# Designing a minibinder for a phosphatase's loop tryptophan and its surroundings

A tryptophan on a loop, with a lysine and an arginine close by, is the most distinctive residue of this site. The target was a phosphotyrosine protein phosphatase I domain-containing protein, and the binder was a helical miniprotein of 73 residues. Nobody measured binding, so every structure and outcome here is a computed prediction.

Target sequence: MKLLFVCSRNKWRSLTAEHLFNALEGYQVRSAGTEDAARIKVNEGHIGWADLIFAMEKKHVRRLQDKFPHMLQGKLIVCLGIPDEYGYMDEELIETLRSSVSEYIEIP

Starting binder: SLLEKRIEVLKEVIKMLESGGEVDEKDAQQILNQKYIKELLKGFKKEAVEEALKDQKAFYEFLKELLELLESQ

Modelled complex:
Amino acid sequence: MKLLFVCSRNKWRSLTAEHLFNALEGYQVRSAGTEDAARIKVNEGHIGWADLIFAMEKKHVRRLQDKFPHMLQGKLIVCLGIPDEYGYMDEELIETLRSSVSEYIEIP
Amino acid sequence: SLLEKRIEVLKEVIKMLESGGEVDEKDAQQILNQKYIKELLKGFKKEAVEEALKDQKAFYEFLKELLELLESQ
């Protein structure tokens, strides 16, 4: 199952999510950002690749829908509601990611 | 424990930098502002923290120093 995590800059929420979940058996995980200055900017390749998309905030969902309206038809997009308050591998972020994402996929 | 959690976070950030991860001042600030690291920095002079934010090499060396201090406890 192919998971894409999306925030604004791909620093640090979505990158933390990629690191945290990339070790899970049966999952392939990528991350990207919606802004031009992102570490990795989201593109059609990411959208076509993903089976399930986790966005950190509602504005990210909206930006994805605005940029990729046809490719997102029939794709599952989940908004996690995680604000831009965290650095890389922040423990509160990790706990929130594990709790929120576990509602949608199996996490051991 | 709080000490073990701080050590684990620092190790993961250091690994990211050693793997070619890039940080600017804003990125480094977000890392240092995390709850468990920000409280640790209260024991440092403001100038030392400001020096660590000047470039990625300074930031990396500062994190290595923090890790050594924590592991010596």
């Amino acid at each position: 199952m192919k998971l894409l995590f999306v925030c604004s800059r791909n620093k640090w929420r979505s990158l933390t999510a990629e690191h945290l979940f990339n070790a899970l058996e049966g999952y392939q995980v990528r991350s990207a950002g919606t802004e031009d200055a992102a570490r990795i900017k989201v593109n059609e390749g990411h959208i076509g690749w993903a089976d399930l998309i986790f966005a950190m905030e509602k504005k990210h969902v909206r930006r994805l829908q605005d940029k990729f309206p046809h490719m997102l038809q029939g794709k599952l997009i989940v908004c996690l509601g995680i604000p831009d308050e965290y650095g890389y591998m922040d423990e509160e972020l990790i706990e929130t990611l594990r709790s929120s994402v576990s509602e949608y996929i199996e996490i051991p | 424990s709080l000490l073990e959690k701080r050590i684990e976070v620092l190790k993961e950030v250091i690994k990211m930098l050693e793997s070619g991860g890039e940080v600017d001042e804003k990125d480094a600030q977000q890392i240092l502002n995390q709850k468990y690291i920000k409280e640790l920095l209260k024991g440092f002079k403001k100038e030392a923290v400001e020096e660590a934010l000047k470039d990625q090499k300074a930031f990396y060396e500062f994190l290595k120093e923090l890790l050594e201090l924590l592991e010596s406890q």

All mutations were in the binder. Each design was made from, and compared with, the best so far, called the baseline.

## The target loop around Tyr88

The first design paired Val13Ala in helix 1 with Tyr36Arg in helix 3. The valine had grazed target Tyr88, and the tyrosine had rested against target Glu91. The modelled interface deteriorated sharply, leaving no reliable placement for the binder, and neither mutation could be blamed alone.

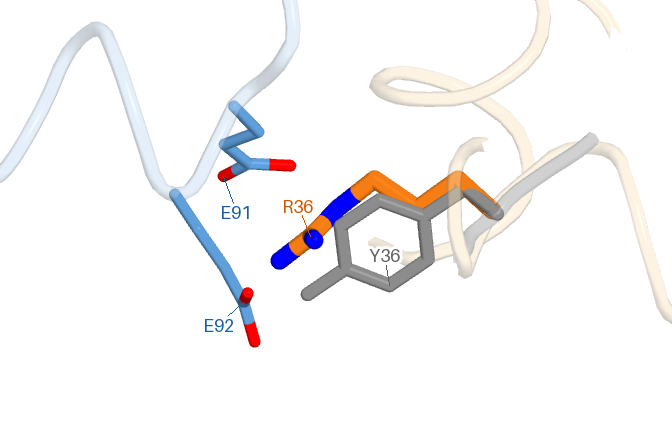
Tyr36Arg overlaid on the baseline pose near target Glu91 and Glu92, with the old side chain gray, the new one orange and the target blue. These views use one predicted model apiece and draw its polar contacts as dashes; the text goes by what most predictions agree on, which may be fewer bonds.

Gln34Phe replaced a loop glutamine that hydrogen-bonded to the backbone of target Tyr88 and lay against target Asp90. A large deterioration followed, with no dependable binding mode. A rigid ring may have fitted poorly against this target loop.

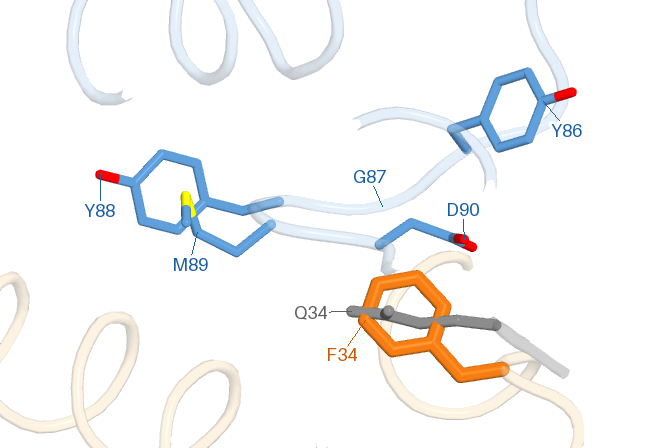
Gln34Phe overlaid on the baseline pose beside target Tyr86 through Asp90.

In helix 2, Ile31Trp enlarged a side chain that touched target Trp12. The modelled interface improved, and this became the baseline. The new indole lay against target Gly87 and Tyr88, perhaps covering that loop more fully. Elsewhere, binder Val9 gained contact with target Tyr88 and Met89, binder Arg6 took over Lys5's salt bridge to target Glu91, and binder Gln34 lost its hydrogen bond.

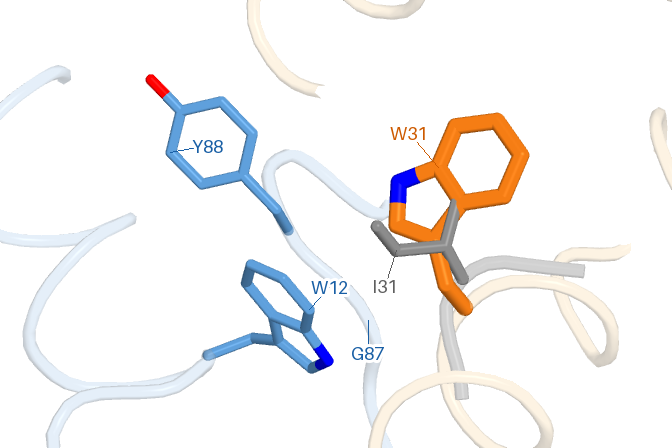
Ile31Trp with target Trp12, Gly87 and Tyr88.

Next came Gln34Met, at a glutamine that now only leaned on target Asp90. The modelled interface deteriorated badly. With no trustworthy pose, the contacts could not explain why methionine suited this background so poorly.

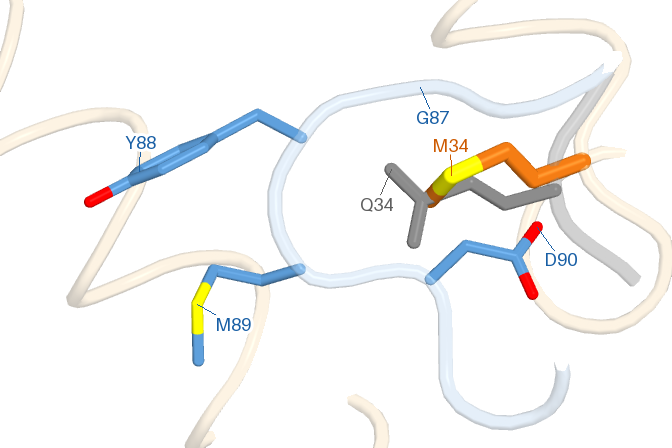
Gln34Met beside target Gly87 through Asp90.

## The charged edges at target Arg9, Asp84 and Glu91

Lys26Asn removed a helix 2 lysine that formed a salt bridge with target Asp84 while sitting near the like charge of target Arg9. The deterioration was severe, and the binder's position became uncertain. The salt bridge may have been worth more than the repulsion cost.

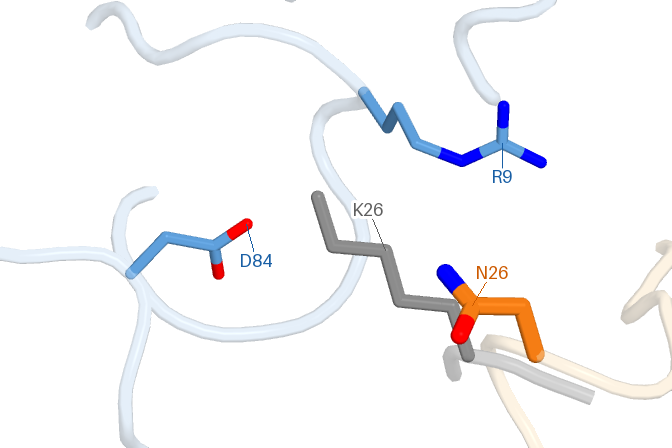
Lys26Asn with target Arg9 and Asp84.

Leu2Arg changed a helix 1 residue that only brushed target Glu91. The modelled interface was essentially unchanged, so the baseline stayed. Arginine also just brushed the glutamate, making no salt bridge despite its complementary charge.

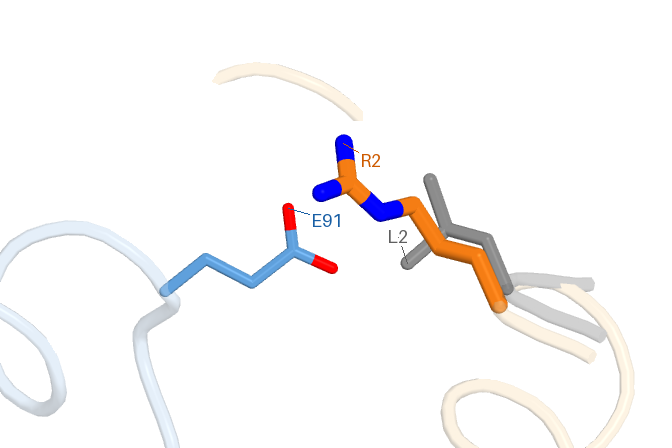
Leu2Arg near target Glu91.

Lys26His again replaced the lysine paired with target Asp84. Here the modelled interface deteriorated, though the binder kept a defined pose. Histidine scarcely reached target Arg9 or Asp84, suggesting that, like asparagine, it lacked the length and charge to stand in for lysine.

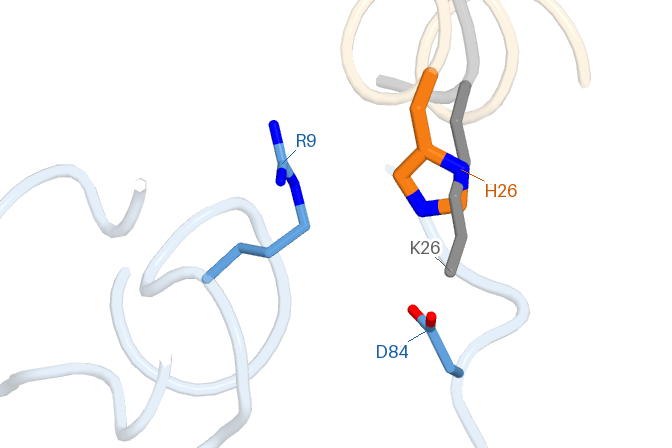
Lys26His with target Arg9 and Asp84.

## The surface between target Trp12 and Glu91

Leu2Arg was then combined with Met16Trp, altering both the leucine near target Glu91 and a helix 1 methionine resting on target Trp12. This pair made the modelled interface deteriorate greatly, and there was no credible complex to interpret.

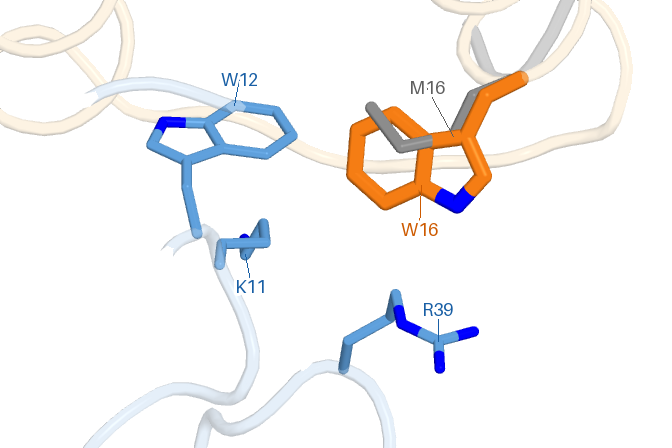
Met16Trp from the double mutant, overlaid on the baseline pose near target Lys11, Trp12 and Arg39.

Met16Trp alone isolated the change at the methionine touching target Trp12. The modelled interface deteriorated, although less than with the pair. The indole contacted target Lys11, Trp12 and Arg39, so touching more residues was no guarantee of a better fit. A flexible chain may have settled here more easily than a bulky ring.

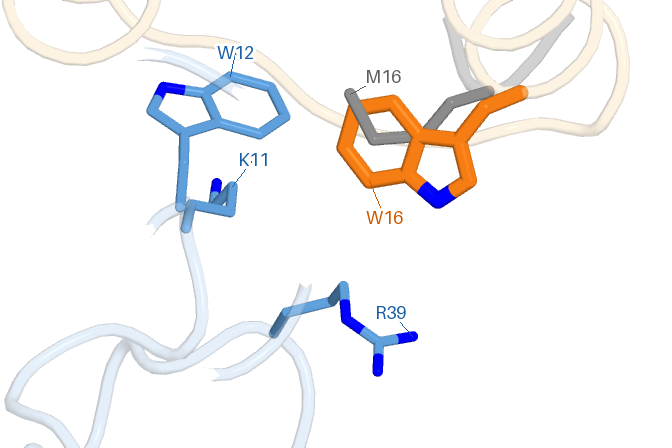
Met16Trp with target Lys11, Trp12 and Arg39.

Another design joined Gln30Met with Tyr36Asn. The helix 2 glutamine had hydrogen-bonded to both the side chain and backbone of target Asp84, while the tyrosine only skimmed target Glu91. The modelled interface deteriorated steeply and lost its defined pose. Methionine cannot reproduce those hydrogen bonds, a plausible cause, but the two mutations were not separated.

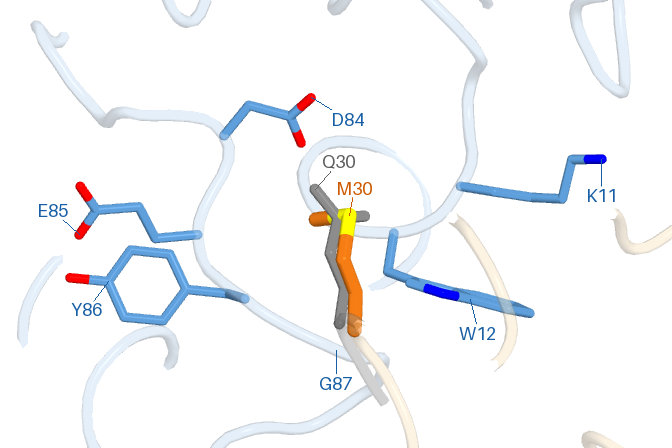
Gln30Met among target Lys11, Trp12 and Asp84 through Gly87.

Gln34Ile put a branched hydrocarbon in place of the loop glutamine against target Asp90. The result was a heavy deterioration, without a reliable pose. Branching next to the backbone may have strained the binder's loop.

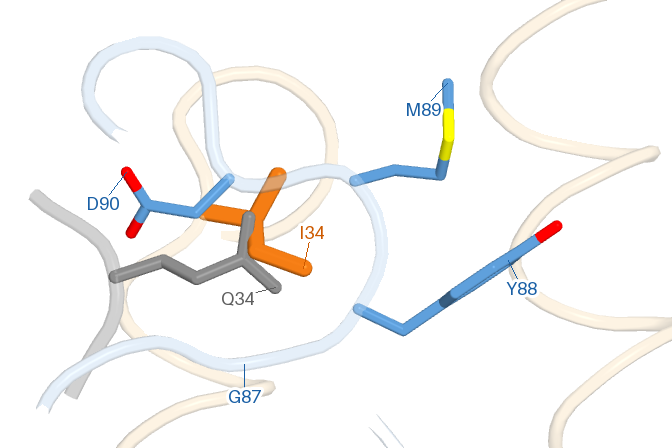
Gln34Ile beside target Gly87 through Asp90.

Val9Leu lengthened a helix 1 side chain nestled against target Tyr88 and Met89. The modelled interface held about level, and valine was retained. Leucine met target Glu91 and Ile94 instead, while binder Glu12 traded target Tyr88 for Met89. These and other gains and losses apparently cancelled.

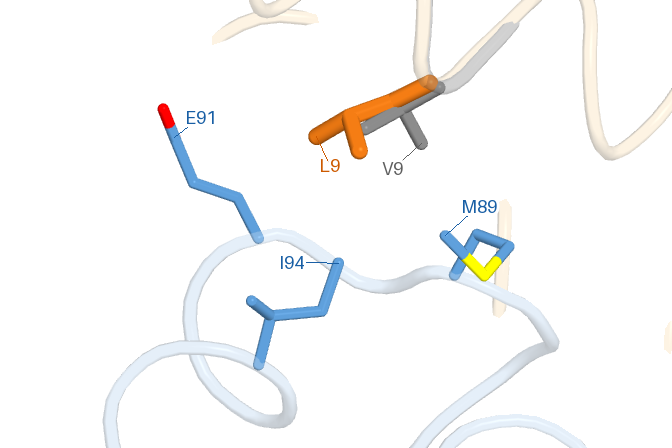
Val9Leu with target Met89, Glu91 and Ile94, the old binder overlaid on the new pose.

## The basic residues flanking target Trp12

Asp27Phe replaced a helix 2 aspartate that formed salt bridges with target Arg9 and Lys11, pressed against Lys11 and Trp12, and made a backbone hydrogen bond to Trp12. The modelled interface deteriorated drastically, with no convincing placement. Losing the charge while adding a large ring was the likely problem.

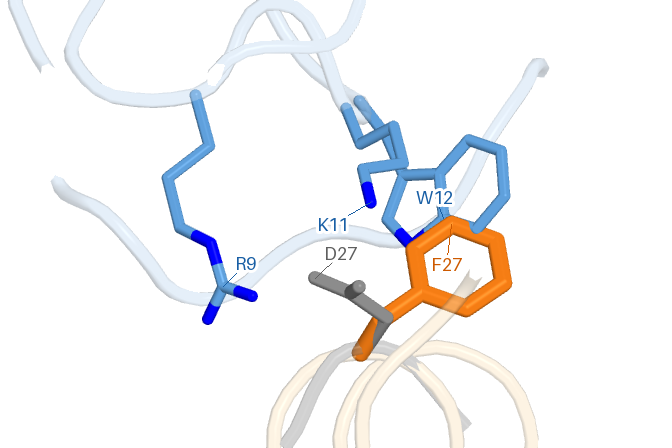
Asp27Phe overlaid on the baseline pose near target Arg9, Lys11 and Trp12.

Gly21Leu added a side chain at a loop position that had no consistent target contact. The modelled interface improved greatly, making this the new baseline. Leucine lay against target Lys11, Trp12 and Arg39, and binder Met16 shifted from target Trp12 to Leu15 and Tyr88. Lysine and arginine have hydrocarbon stems beneath their charged tips, which, together with the indole, probably offered a nonpolar patch that glycine had left uncovered.

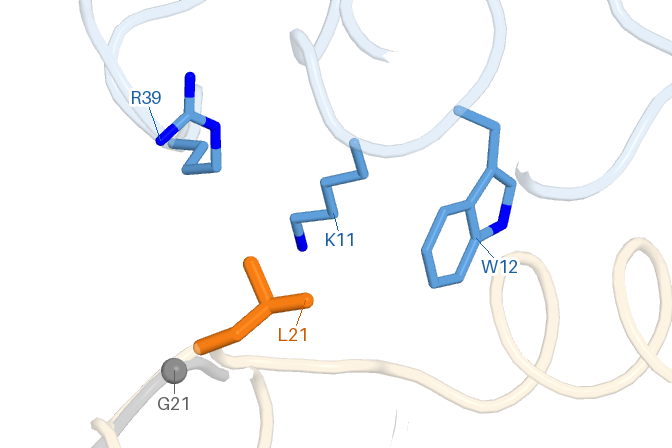
Gly21Leu with target Lys11, Trp12 and Arg39.

Glu22Tyr and Asp27Met came together, changing a loop residue whose backbone bonded to target Lys11 and the aspartate bridging target Arg9 and Lys11. The modelled interface deteriorated. Both positions kept their backbone hydrogen bonds, and methionine touched target Arg9, Lys11 and Trp12, but the salt bridges disappeared, as did binder Leu21's contact with target Trp12. The missing charge seemed the likelier cause, though it was not isolated.

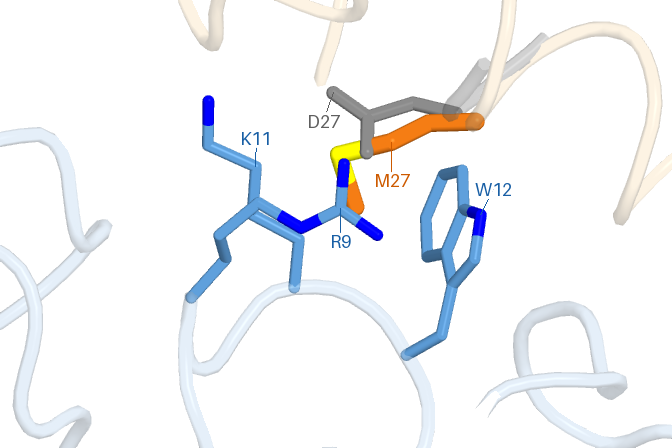
Asp27Met with target Arg9, Lys11 and Trp12.

## Across the target's Trp12 and Tyr88 loops

Trp31Ile was paired with Gln34Met. By now the binder's tryptophan touched target Trp12, Gly87 and Tyr88 and hydrogen-bonded to the Tyr88 backbone, while the glutamine rested on target Asp90. The modelled interface improved, and both mutations entered the baseline.

Isoleucine kept the same packing partners, and methionine reached target Gly87 as well as Asp90. Binder Gln30 gained a backbone-to-backbone hydrogen bond with target Gly87, while binder Met16 and Tyr36 regained contact with target Trp12 and Glu91, respectively. Gln34Met had fared badly beside binder Trp31, so the smaller isoleucine may have made room for it. However, binder Leu21 had also arrived in between, and neither mutation could take sole credit.

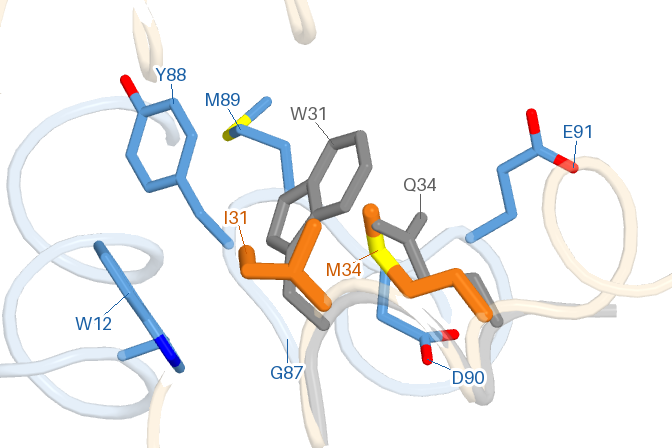
Trp31Ile and Gln34Met with target Trp12 and Gly87 through Glu91.

Asp27Tyr with Met34Leu altered the aspartate paired with target Arg9 and Lys11 and the methionine lying on target Gly87 and Asp90. A major deterioration left the binder without a settled position. This matched the earlier losses of the aspartate, although leucine may have contributed.

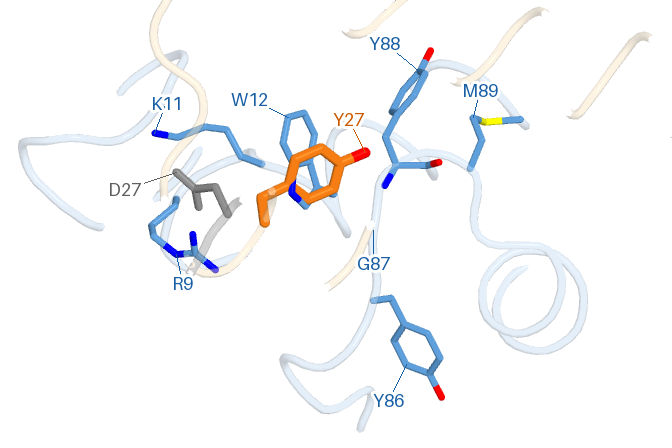
Asp27Tyr overlaid on the baseline pose near target Arg9, Lys11, Trp12 and Tyr86 through Met89.

Glu22His changed the loop residue hydrogen-bonded through its backbone to target Lys11. It made no appreciable difference to the modelled interface and was not kept. The bond persisted, as it had with tyrosine, presumably because it needed no particular side chain.

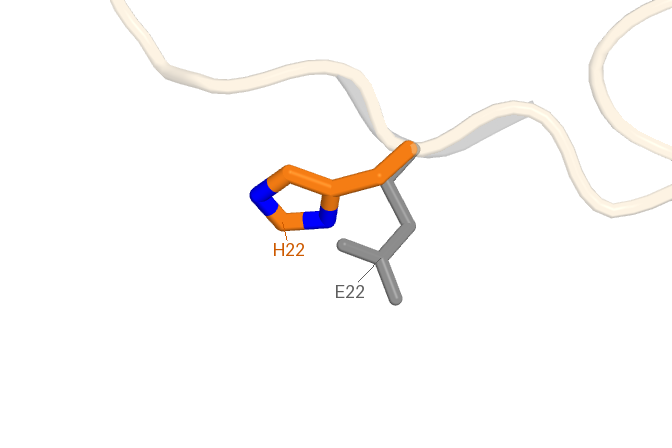
Glu22His, with no target residue near enough to be drawn.

Glu12Tyr and Met16Glu both fell in helix 1. The original glutamate had touched and hydrogen-bonded to target Tyr88, and the methionine had sat among target Trp12, Leu15 and Tyr88. The modelled interface deteriorated sharply. The new tyrosine contacted target His19 and Tyr88 without that bond, the new glutamate merely grazed target Arg39, and binder Val9 lost target Tyr88. Placing a charge at a nonpolar patch was probably costly, but either mutation could have mattered.

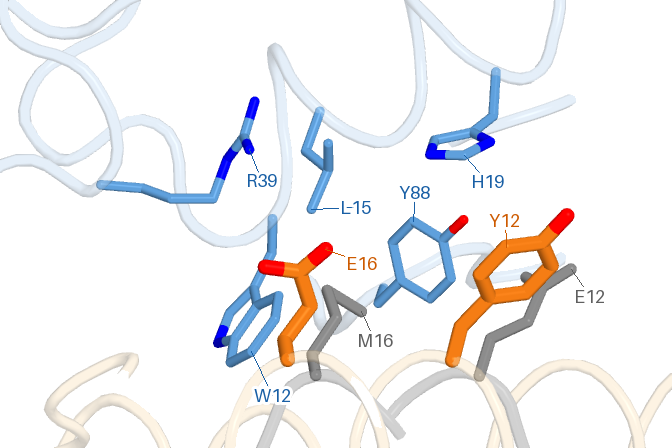
Glu12Tyr and Met16Glu with target Trp12, Leu15, His19, Arg39 and Tyr88.

## The whole interface

The best design was the one produced by Trp31Ile with Gln34Met. Because position 31 had returned to isoleucine, it differed from the start only by Gly21Leu and Gln34Met. Its modelled interface was greatly improved over the start and confidently predicted.

Final binder: SLLEKRIEVLKEVIKMLESGLEVDEKDAQQILNMKYIKELLKGFKKEAVEEALKDQKAFYEFLKELLELLESQ

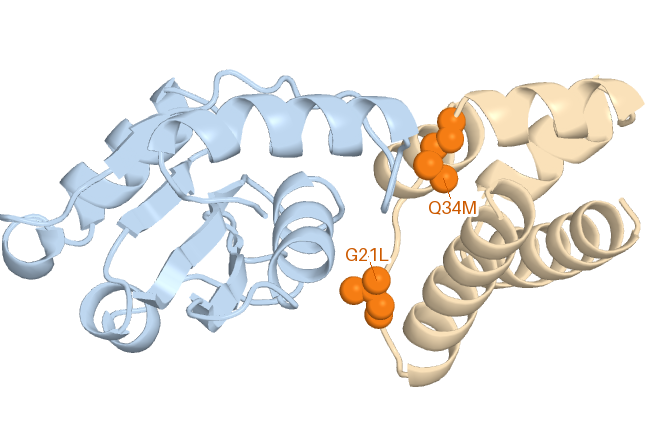
The final complex, with the target pale blue, the binder pale orange and the Gly21Leu and Gln34Met side chains as orange spheres.

The predictions favored nonpolar cover around target Trp12 and Tyr88, supplied by binder Val9, Val13, Met16, Leu21, Val23 and Ile31. Leucine at binder position 21 gave the clearest single gain. At binder position 34, methionine was favored in the design carrying Ile31 and Leu21, but not in the one with Trp31 and Gly21, so these positions are best chosen together.

Around that core, the predictions favored matched polar partners: binder Asp27 for target Arg9 and Lys11, and binder Lys26 for target Asp84, probably helped by the hydrogen bonds of binder Gln30. Binder positions 2, 9 and 22 tolerated the single mutations tried. The changes to avoid in the binder were losing the charge at 26 or 27, putting a bulky ring or probably an acid at 16, and placing an aromatic or branched side chain at 34.